# Substitutions in a minibinder against a Weeksellaceae lumazine-binding protein

Target sequence: MENKNANSITDYEAIINTMKTYTEGFRTGDTKIFNDVFTKDAVMYGYWNGHFVEGSIENLYASVKQAGAAPNIISHVSILDKTTTTALVRNEVEANATGDNFTEFHSLIKEGDVWKIVSKVFHKYDH

Starting binder, 86 residues: MSFENLSREEREELGARLLVEVMEALIEGYTFAEAVKRVPGFERADISEEVAERGYERFLAKYPEYQVLYSFKPDGSFASPSVLKR

Predicted starting complex, target first:
Amino acid sequence: MENKNANSITDYEAIINTMKTYTEGFRTGDTKIFNDVFTKDAVMYGYWNGHFVEGSIENLYASVKQAGAAPNIISHVSILDKTTTTALVRNEVEANATGDNFTEFHSLIKEGDVWKIVSKVFHKYDH
Amino acid sequence: MSFENLSREEREELGARLLVEVMEALIEGYTFAEAVKRVPGFERADISEEVAERGYERFLAKYPEYQVLYSFKPDGSFASPSVLKR
């Protein structure tokens, strides 16, 4: 039996809105915005010019605080798959604060009525 | 501080030293823009990738609890590093 509730449009829209809020944190440089989009123990992994970045999402907050706003940042979000409580997202990002571009994969969990990011795994492109 | 009278090697050494001072301000909680203003001469330093890497190595030797993520803007100019606690 297929139940539309696992694929409700409202949940798709909520996931997209979480990712828009995530992008807004970078655009403004206001790291308090990230409190609304990440779980408490969220993590970030990726390679930055050959250097392995790992561990707490606090690394992202520190980076944004130091770099400041990215007024020209743009993104495109694709929901790869979801259930009633989980989601996988691909996010294309261009023009962050350092002028860098990324492809990101995010895992999300539904906490109550709010979707939050549990993990960010990123690929940084060369210029 | 006068860059006009320095050899290339002296300018590169000064640039690396000033970058360490900027990064020290970053870990004190300043933004990159604020840190640059607090380090006289840094805005005039021409920080090539080689000079930046020298500064990062020097900073990490002094503060091994950190890691440094850096890039250059598409036009080749220096971009703020991220100085992150391990």

The site on this lumazine-binding protein spans a strand region (Trp48 to Glu54), a helical stretch (Asn59 to Ala67) and loop residues including Thr98, Asp100 and His127. All structures here are modeled, and every verdict on binding is calculated from them rather than measured.

Substitutions are always in the binder. Each trial is compared with the template, the best design so far, beginning with the starting binder.

## Trial 1: Leu26Glu + Leu84Ile

Q: What happens when a helix 1 leucine becomes acidic and a strand 2 leucine becomes isoleucine?

A: The variant is predicted to bind much more weakly. In the template, Leu26 rests against target Gln66, and Leu84 against target Asn59, Ala62 and Ser63. The variant has no reliable placement, and either substitution could be responsible.

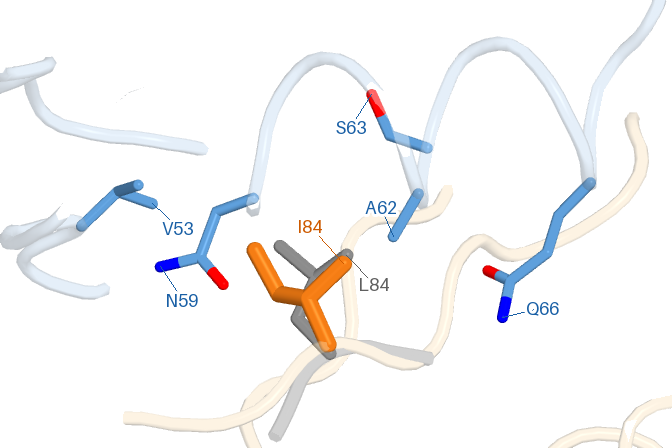
Leu84Ile near target Asn59, Ala62 and Ser63, with the old side chain gray, the new one orange and target residues blue. Throughout, dashed lines are the polar contacts of just the one model drawn; the text goes by what most predictions agree on, which may be fewer bonds.

## Trial 2: Val83Asn

Q: How does a small amide fare at this strand 2 position?

A: It scores far below the template. Val83 hydrogen-bonds to target Gln66 through its backbone, while the variant cannot be positioned with confidence. Valine favors strand geometry, so its side chain may hold that backbone in place.

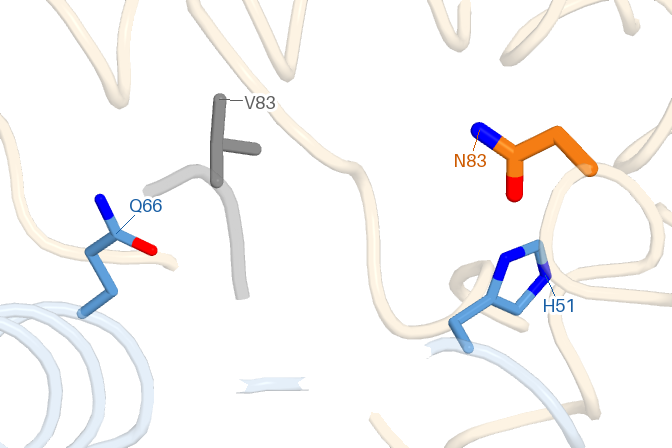
Val83Asn laid onto the template's pose, with target His51 and Gln66.

## Trial 3: Leu69Val + Ser82Phe

Q: What follows from a smaller residue in strand 1 and an aromatic one in strand 2?

A: The pair is predicted to bind more tightly and becomes the template. Ser82 touched and hydrogen-bonded to target Ser63; Phe82 gives up the bond but reaches target Trp48, Ser63, Ala67 and Thr98. Position 69 stays on target Trp48 and trades Val53 for His51. New hydrogen bonds join binder Glu53, Gln67 and Lys85 to target His51, Glu54 and Asn59, respectively. The ring plausibly covers nonpolar surface that serine could not, though neither substitution is tested alone.

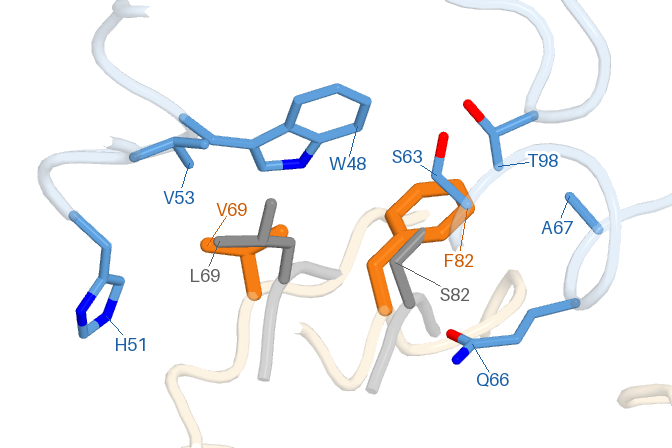
Leu69Val + Ser82Phe among target Trp48, His51, Val53, Ser63, Ala67 and Thr98.

## Trial 4: Leu26Tyr + Phe32Leu

Q: What if helix 1 gains a ring and helix 2 loses one?

A: The calculation disfavors the exchange. Tyr26 still lies against target Gln66. Leu32 touches it too, but the backbone hydrogen bond that Phe32 made there shifts to target Lys65. The bonds from binder Glu53 and Gln67 disappear, suggesting that the binder sits differently.

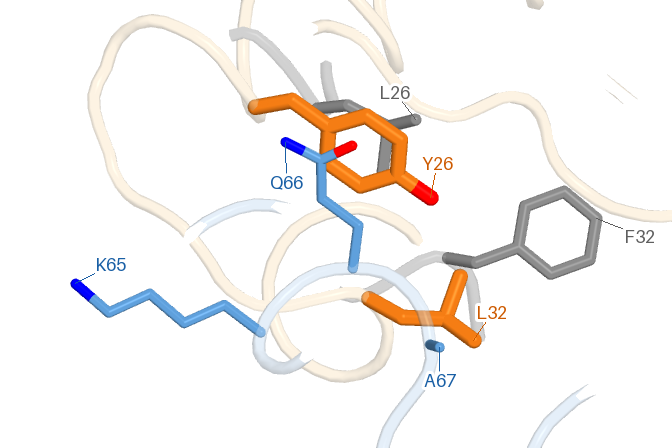
Leu26Tyr + Phe32Leu beside target Lys65, Gln66 and Ala67.

## Trial 5: Tyr56Arg + Val69Gln

Q: How do arginine in helix 3 and glutamine in strand 1 compare?

A: Predicted binding is about the same, and the template stays. Arg56 reproduces tyrosine's packing and hydrogen bond with target His51. Gln69 keeps target Trp48 and swaps His51 for Val53. Some hydrogen bonds elsewhere vanish, including that of binder Phe72 to target His127. Both substitutions may be tolerated, or their effects may cancel.

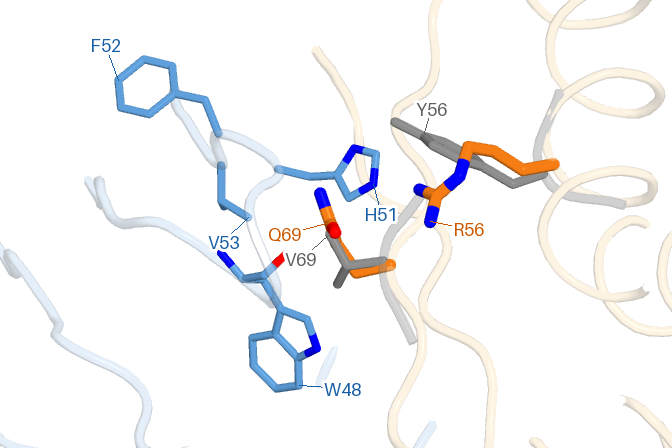
Tyr56Arg + Val69Gln with target Trp48, His51 and Val53.

## Trial 6: Val83Gln

Q: What does a longer amide do at position 83?

A: It is predicted to bind far worse. As with asparagine, no dependable pose emerges to replace the one in which Val83's backbone bonds to target Gln66. Both results suggest a need for a nonpolar, strand-favoring side chain.

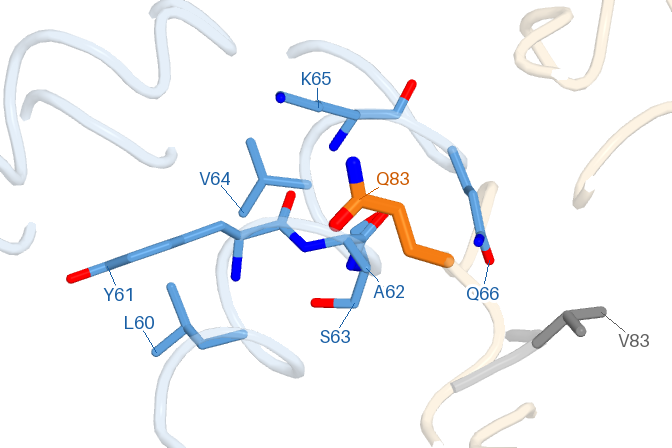
Val83Gln laid onto the template's pose, with target residues Leu60 through Gln66.

## Trial 7: Lys73Tyr + Leu84Arg

Q: What comes of a ring in the loop and a charge in strand 2?

A: This variant is markedly inferior by the score. Lys73 only grazes target Thr98 and His127, whereas Leu84 sits against target Asn59 and Ser63. The variant's placement is uncertain. A long, charged arginine may fit leucine's spot poorly, but the tyrosine could also contribute.

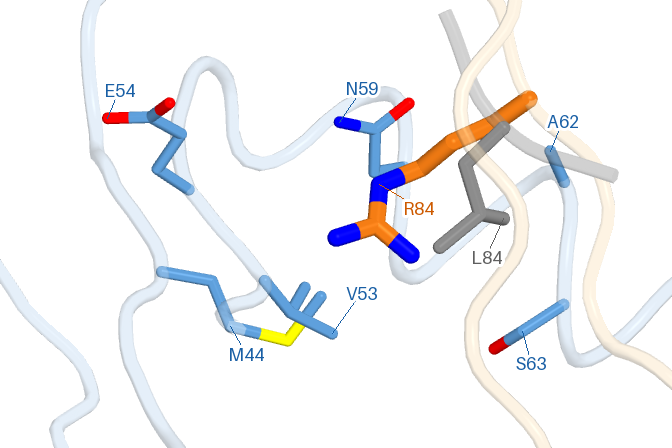
Leu84Arg laid onto the template's pose, near target Val53, Asn59, Ala62 and Ser63.

## Trial 8: Lys73Gly

Q: What if this loop residue has no side chain?

A: The calculation favors glycine, which is carried forward. Lysine's marginal contacts go, and Gly73 makes no lasting ones. Binder Tyr70, Ser71 and Leu84 gain packing on target His51, Asn49 and Val53, respectively, while binder Glu53, Gln67 and Tyr70 lose hydrogen bonds. These trades do not clearly explain the gain; glycine may let the loop turn more comfortably.

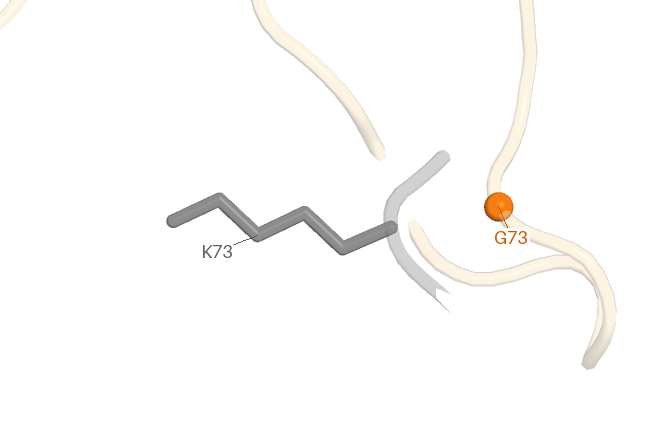
Lys73Gly, with the old binder laid onto the new pose and no target residue near enough to draw.

## Trial 9: Phe32Thr + Tyr70Phe

Q: How do threonine in helix 2 and the removal of a strand 1 hydroxyl play out?

A: Together they score far below the template. Thr32 keeps the backbone hydrogen bond to target Gln66 and adds another from its side chain. Position 70 leaves target His51 and bonds through its backbone to target Asn49. Added bonds evidently do not ensure a gain; losing Phe32's bulk might weaken the binder's own packing.

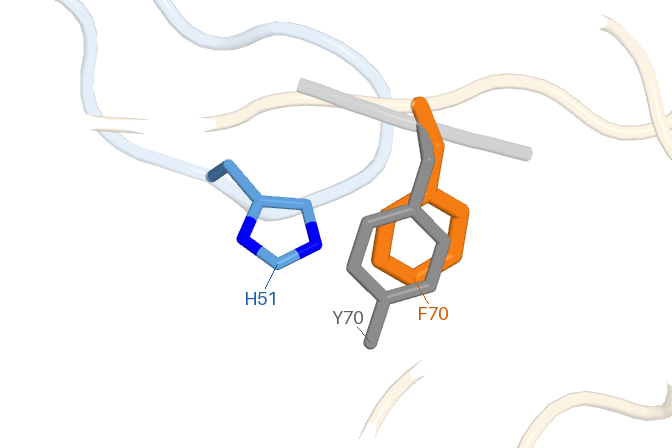
Tyr70Phe beside target His51.

## Trial 10: Tyr70Asn + Phe82Tyr

Q: What if position 70 loses its ring and position 82 gains a hydroxyl?

A: Predicted binding is much weaker. Asn70 exchanges packing on target His51 for a backbone bond to target Asn49. Tyr82 retains target Trp48, Ser63 and Ala67 but loses Phe82's contacts with Gln66 and Thr98. Its hydroxyl may be awkward to accommodate there.

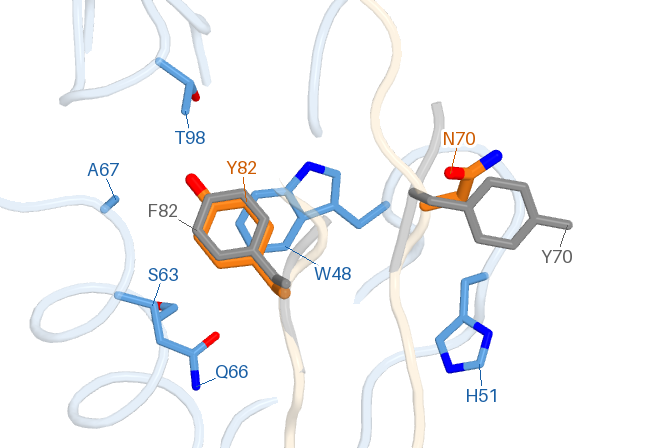
Tyr70Asn + Phe82Tyr with target Trp48, His51, Ser63, Gln66, Ala67 and Thr98.

## Trial 11: Tyr70Ala + Phe82Tyr

Q: How does alanine at 70 fare alongside the same Tyr82?

A: The variant is inferior by the score, though less severely than the previous one. The contacts change in the same way, so they do not explain why alanine costs less than asparagine. Asparagine may suit a strand less well. The effect of Tyr82 alone remains unknown.

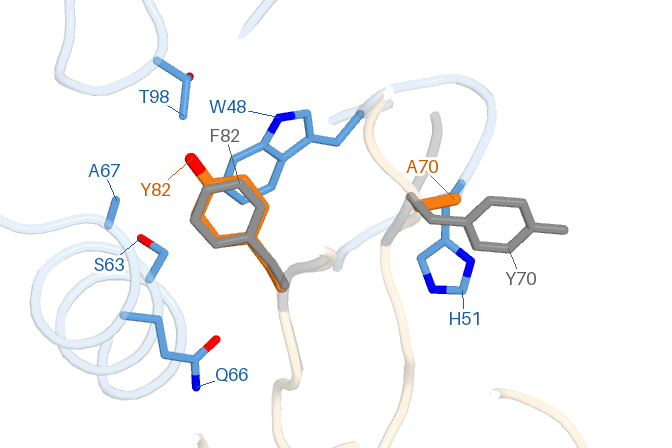
Tyr70Ala + Phe82Tyr with target Trp48, His51, Ser63, Gln66, Ala67 and Thr98.

## Trial 12: Thr31Lys + Leu84Ile

Q: What results from pairing a loop lysine with isoleucine at 84?

A: The pair is predicted to bind far worse. Position 31 only brushes target Lys65 and Gln66, before and after. Ile84 keeps target Val53 and Asn59 but loses Leu84's contacts with Trp48 and Ser63. Branching nearer the backbone may shorten its reach, which would also fit trial 1. Lys31 could separately repel target Lys65.

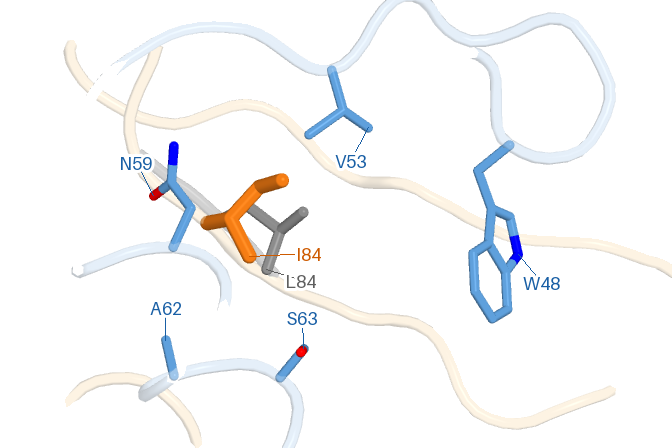
Leu84Ile with target Trp48, Val53, Asn59, Ala62 and Ser63.

## Trial 13: Tyr30Asp + Pro81Asn

Q: What happens when small polar residues enter the edge of the interface?

A: The calculation strongly disfavors them. Loop residue Tyr30 skims target Lys65 and Gln66, and Pro81 in strand 2 skims Gln66. The variant finds no trustworthy pose. Such light contacts hardly explain this, so the original residues may support the binder's shape.

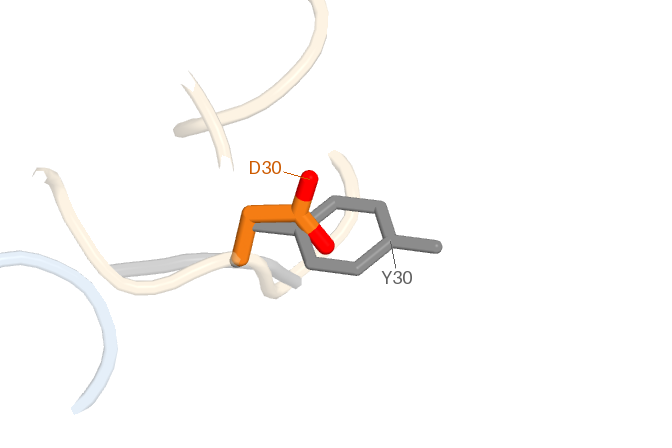
Tyr30Asp laid onto the template's pose, with no target residue near enough to draw.

## Trial 14: Pro81Thr

Q: What does replacing the proline alone do?

A: The variant scores far below the template. Threonine, like proline, scarcely meets target Gln66. At target Asn49, packing by binder Ser71 gives way to a backbone bond from binder Tyr70. The contacts explain little; proline's rigid backbone may position the neighboring Phe82 and Val83.

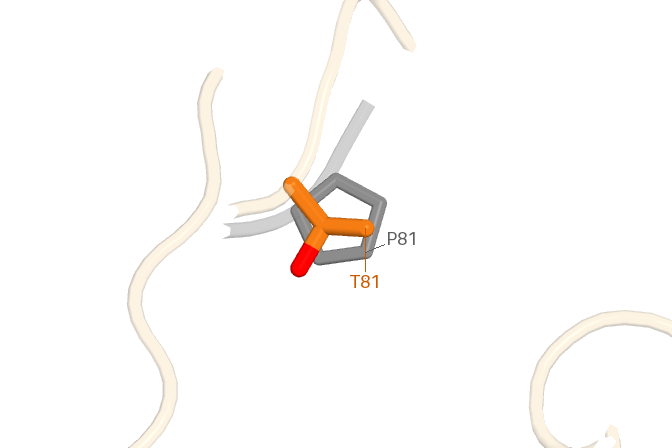
Pro81Thr, with no target residue near enough to draw.

## Trial 15: Tyr56Arg + Lys85Arg

Q: How do arginines in helix 3 and strand 2 fare together?

A: They are predicted to bind better, and both enter the template. Tyr56 no longer has a stable target contact, whereas Arg56 packs against and hydrogen-bonds to target His51, which binder Val69 and Tyr70 now leave. Arg85 keeps lysine's backbone bond to target Asn59. Binder Gln67 engages target Val53 and Glu54, and Tyr70 regains its backbone bond to target Trp48. Arginine's reach may help, but Arg56 brought no net gain in trial 5, so the credit stays with the pair.

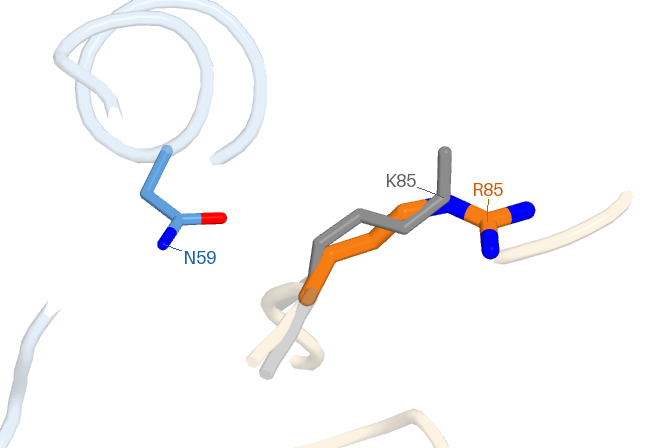
Lys85Arg beside target Asn59.

## Trial 16: Gln67Gly

Q: What if this strand 1 side chain is removed?

A: The variant is predicted to bind more weakly. Binder Gln67 lies against target Val53 and hydrogen-bonds to the backbone of target Glu54; glycine does neither. Those losses probably account for the decline, perhaps along with a more flexible strand.

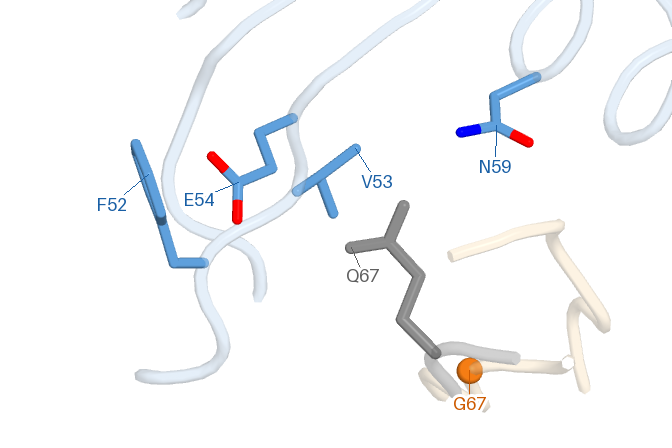
Gln67Gly with target Phe52, Val53, Glu54 and Asn59.

## Trial 17: Val69Ile + Pro81Leu

Q: What do larger nonpolar residues do in the two strands?

A: They are far inferior by the score. Ile69 extends valine's contact with target Trp48 to His51 and Val53, while binder Arg56 loses His51 and binder Gln67 loses Val53. Leu81 remains marginal at target Gln66. Isoleucine may crowd its neighbors, but given trial 14, losing proline could be enough.

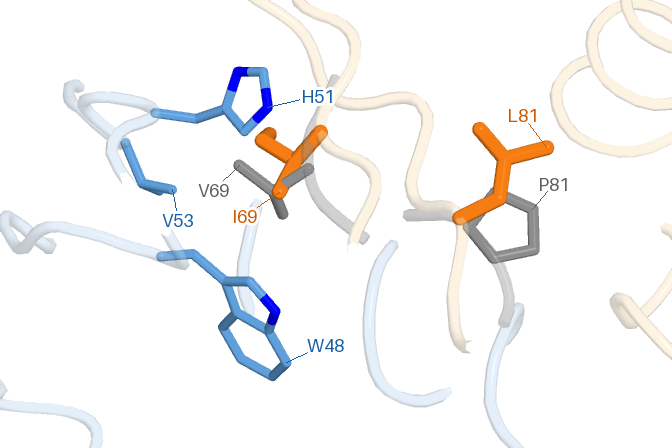
Val69Ile + Pro81Leu with target Trp48, His51 and Val53.

## Trial 18: Leu84Thr + Arg85Thr

Q: How do adjacent threonines fare at the end of strand 2?

A: They score below the template. Thr84 keeps target Asn59 but loses leucine's contact with target Ser63. Thr85 preserves the backbone bond to Asn59 and adds a side-chain bond. This and new bonds elsewhere apparently fail to make up for the shorter side chains.

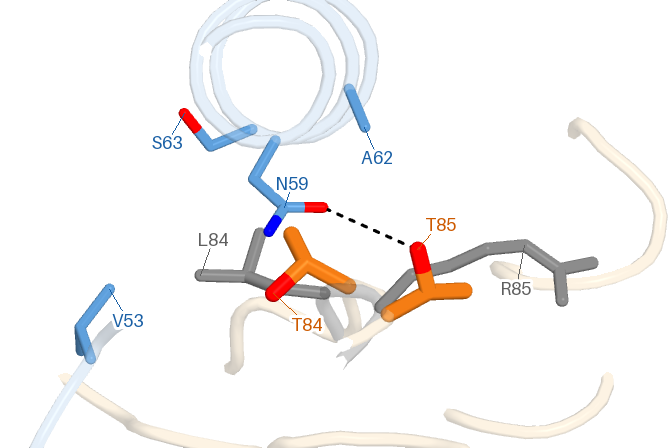
Leu84Thr + Arg85Thr with target Val53, Asn59, Ala62 and Ser63.

## The final design

The best design comes from trial 15 and carries Tyr56Arg + Leu69Val + Lys73Gly + Ser82Phe + Lys85Arg. It is predicted to bind far more tightly than the starting binder, with a confidently modeled interface.

Final sequence: MSFENLSREEREELGARLLVEVMEALIEGYTFAEAVKRVPGFERADISEEVAERGRERFLAKYPEYQVVYSFGPDGSFASPFVLRR

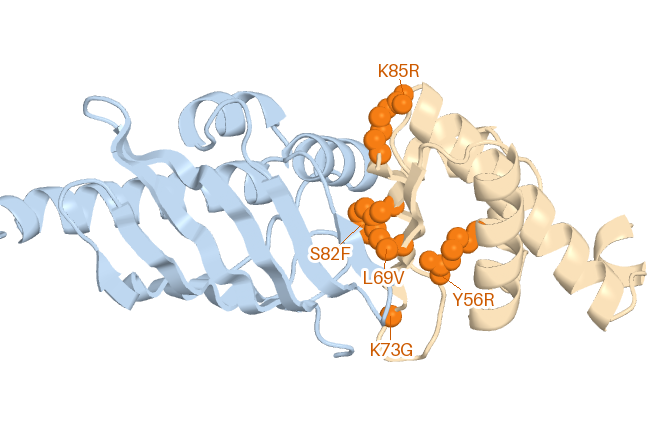
The final complex, with the target pale blue, the binder pale orange and side chains that differ from the start as orange spheres.

## What this target wants from a binder

The predictions favor a largely nonpolar strand 2. Binder Phe82 spans target Trp48, Ser63, Ala67 and Thr98, and Leu84 covers target Asn59 and Ser63. The backbones of binder Val83 and Arg85 bond to target Gln66 and Asn59, respectively. Binder Leu26 and the Phe32 backbone also hold Gln66.

Along strand 1, the favored design has glutamine at 67 for target Val53 and Glu54, valine at 69 and the Tyr70 backbone for target Trp48, and serine at 71 for target Thr98 and Asp100. Binder Arg56 offers a long hydrogen-bonding side chain to target His51. Away from direct packing, the calculation prefers glycine at 73 and proline at 81.

The clearest things to avoid, each disfavored on its own, are amides at 83, threonine at 81 and glycine at 67. Replacing Leu26, Phe32, Tyr70, Phe82 or Leu84 also lowers predicted binding wherever tried, though always in paired substitutions. Extra hydrogen bonds alone do not reliably improve the predictions.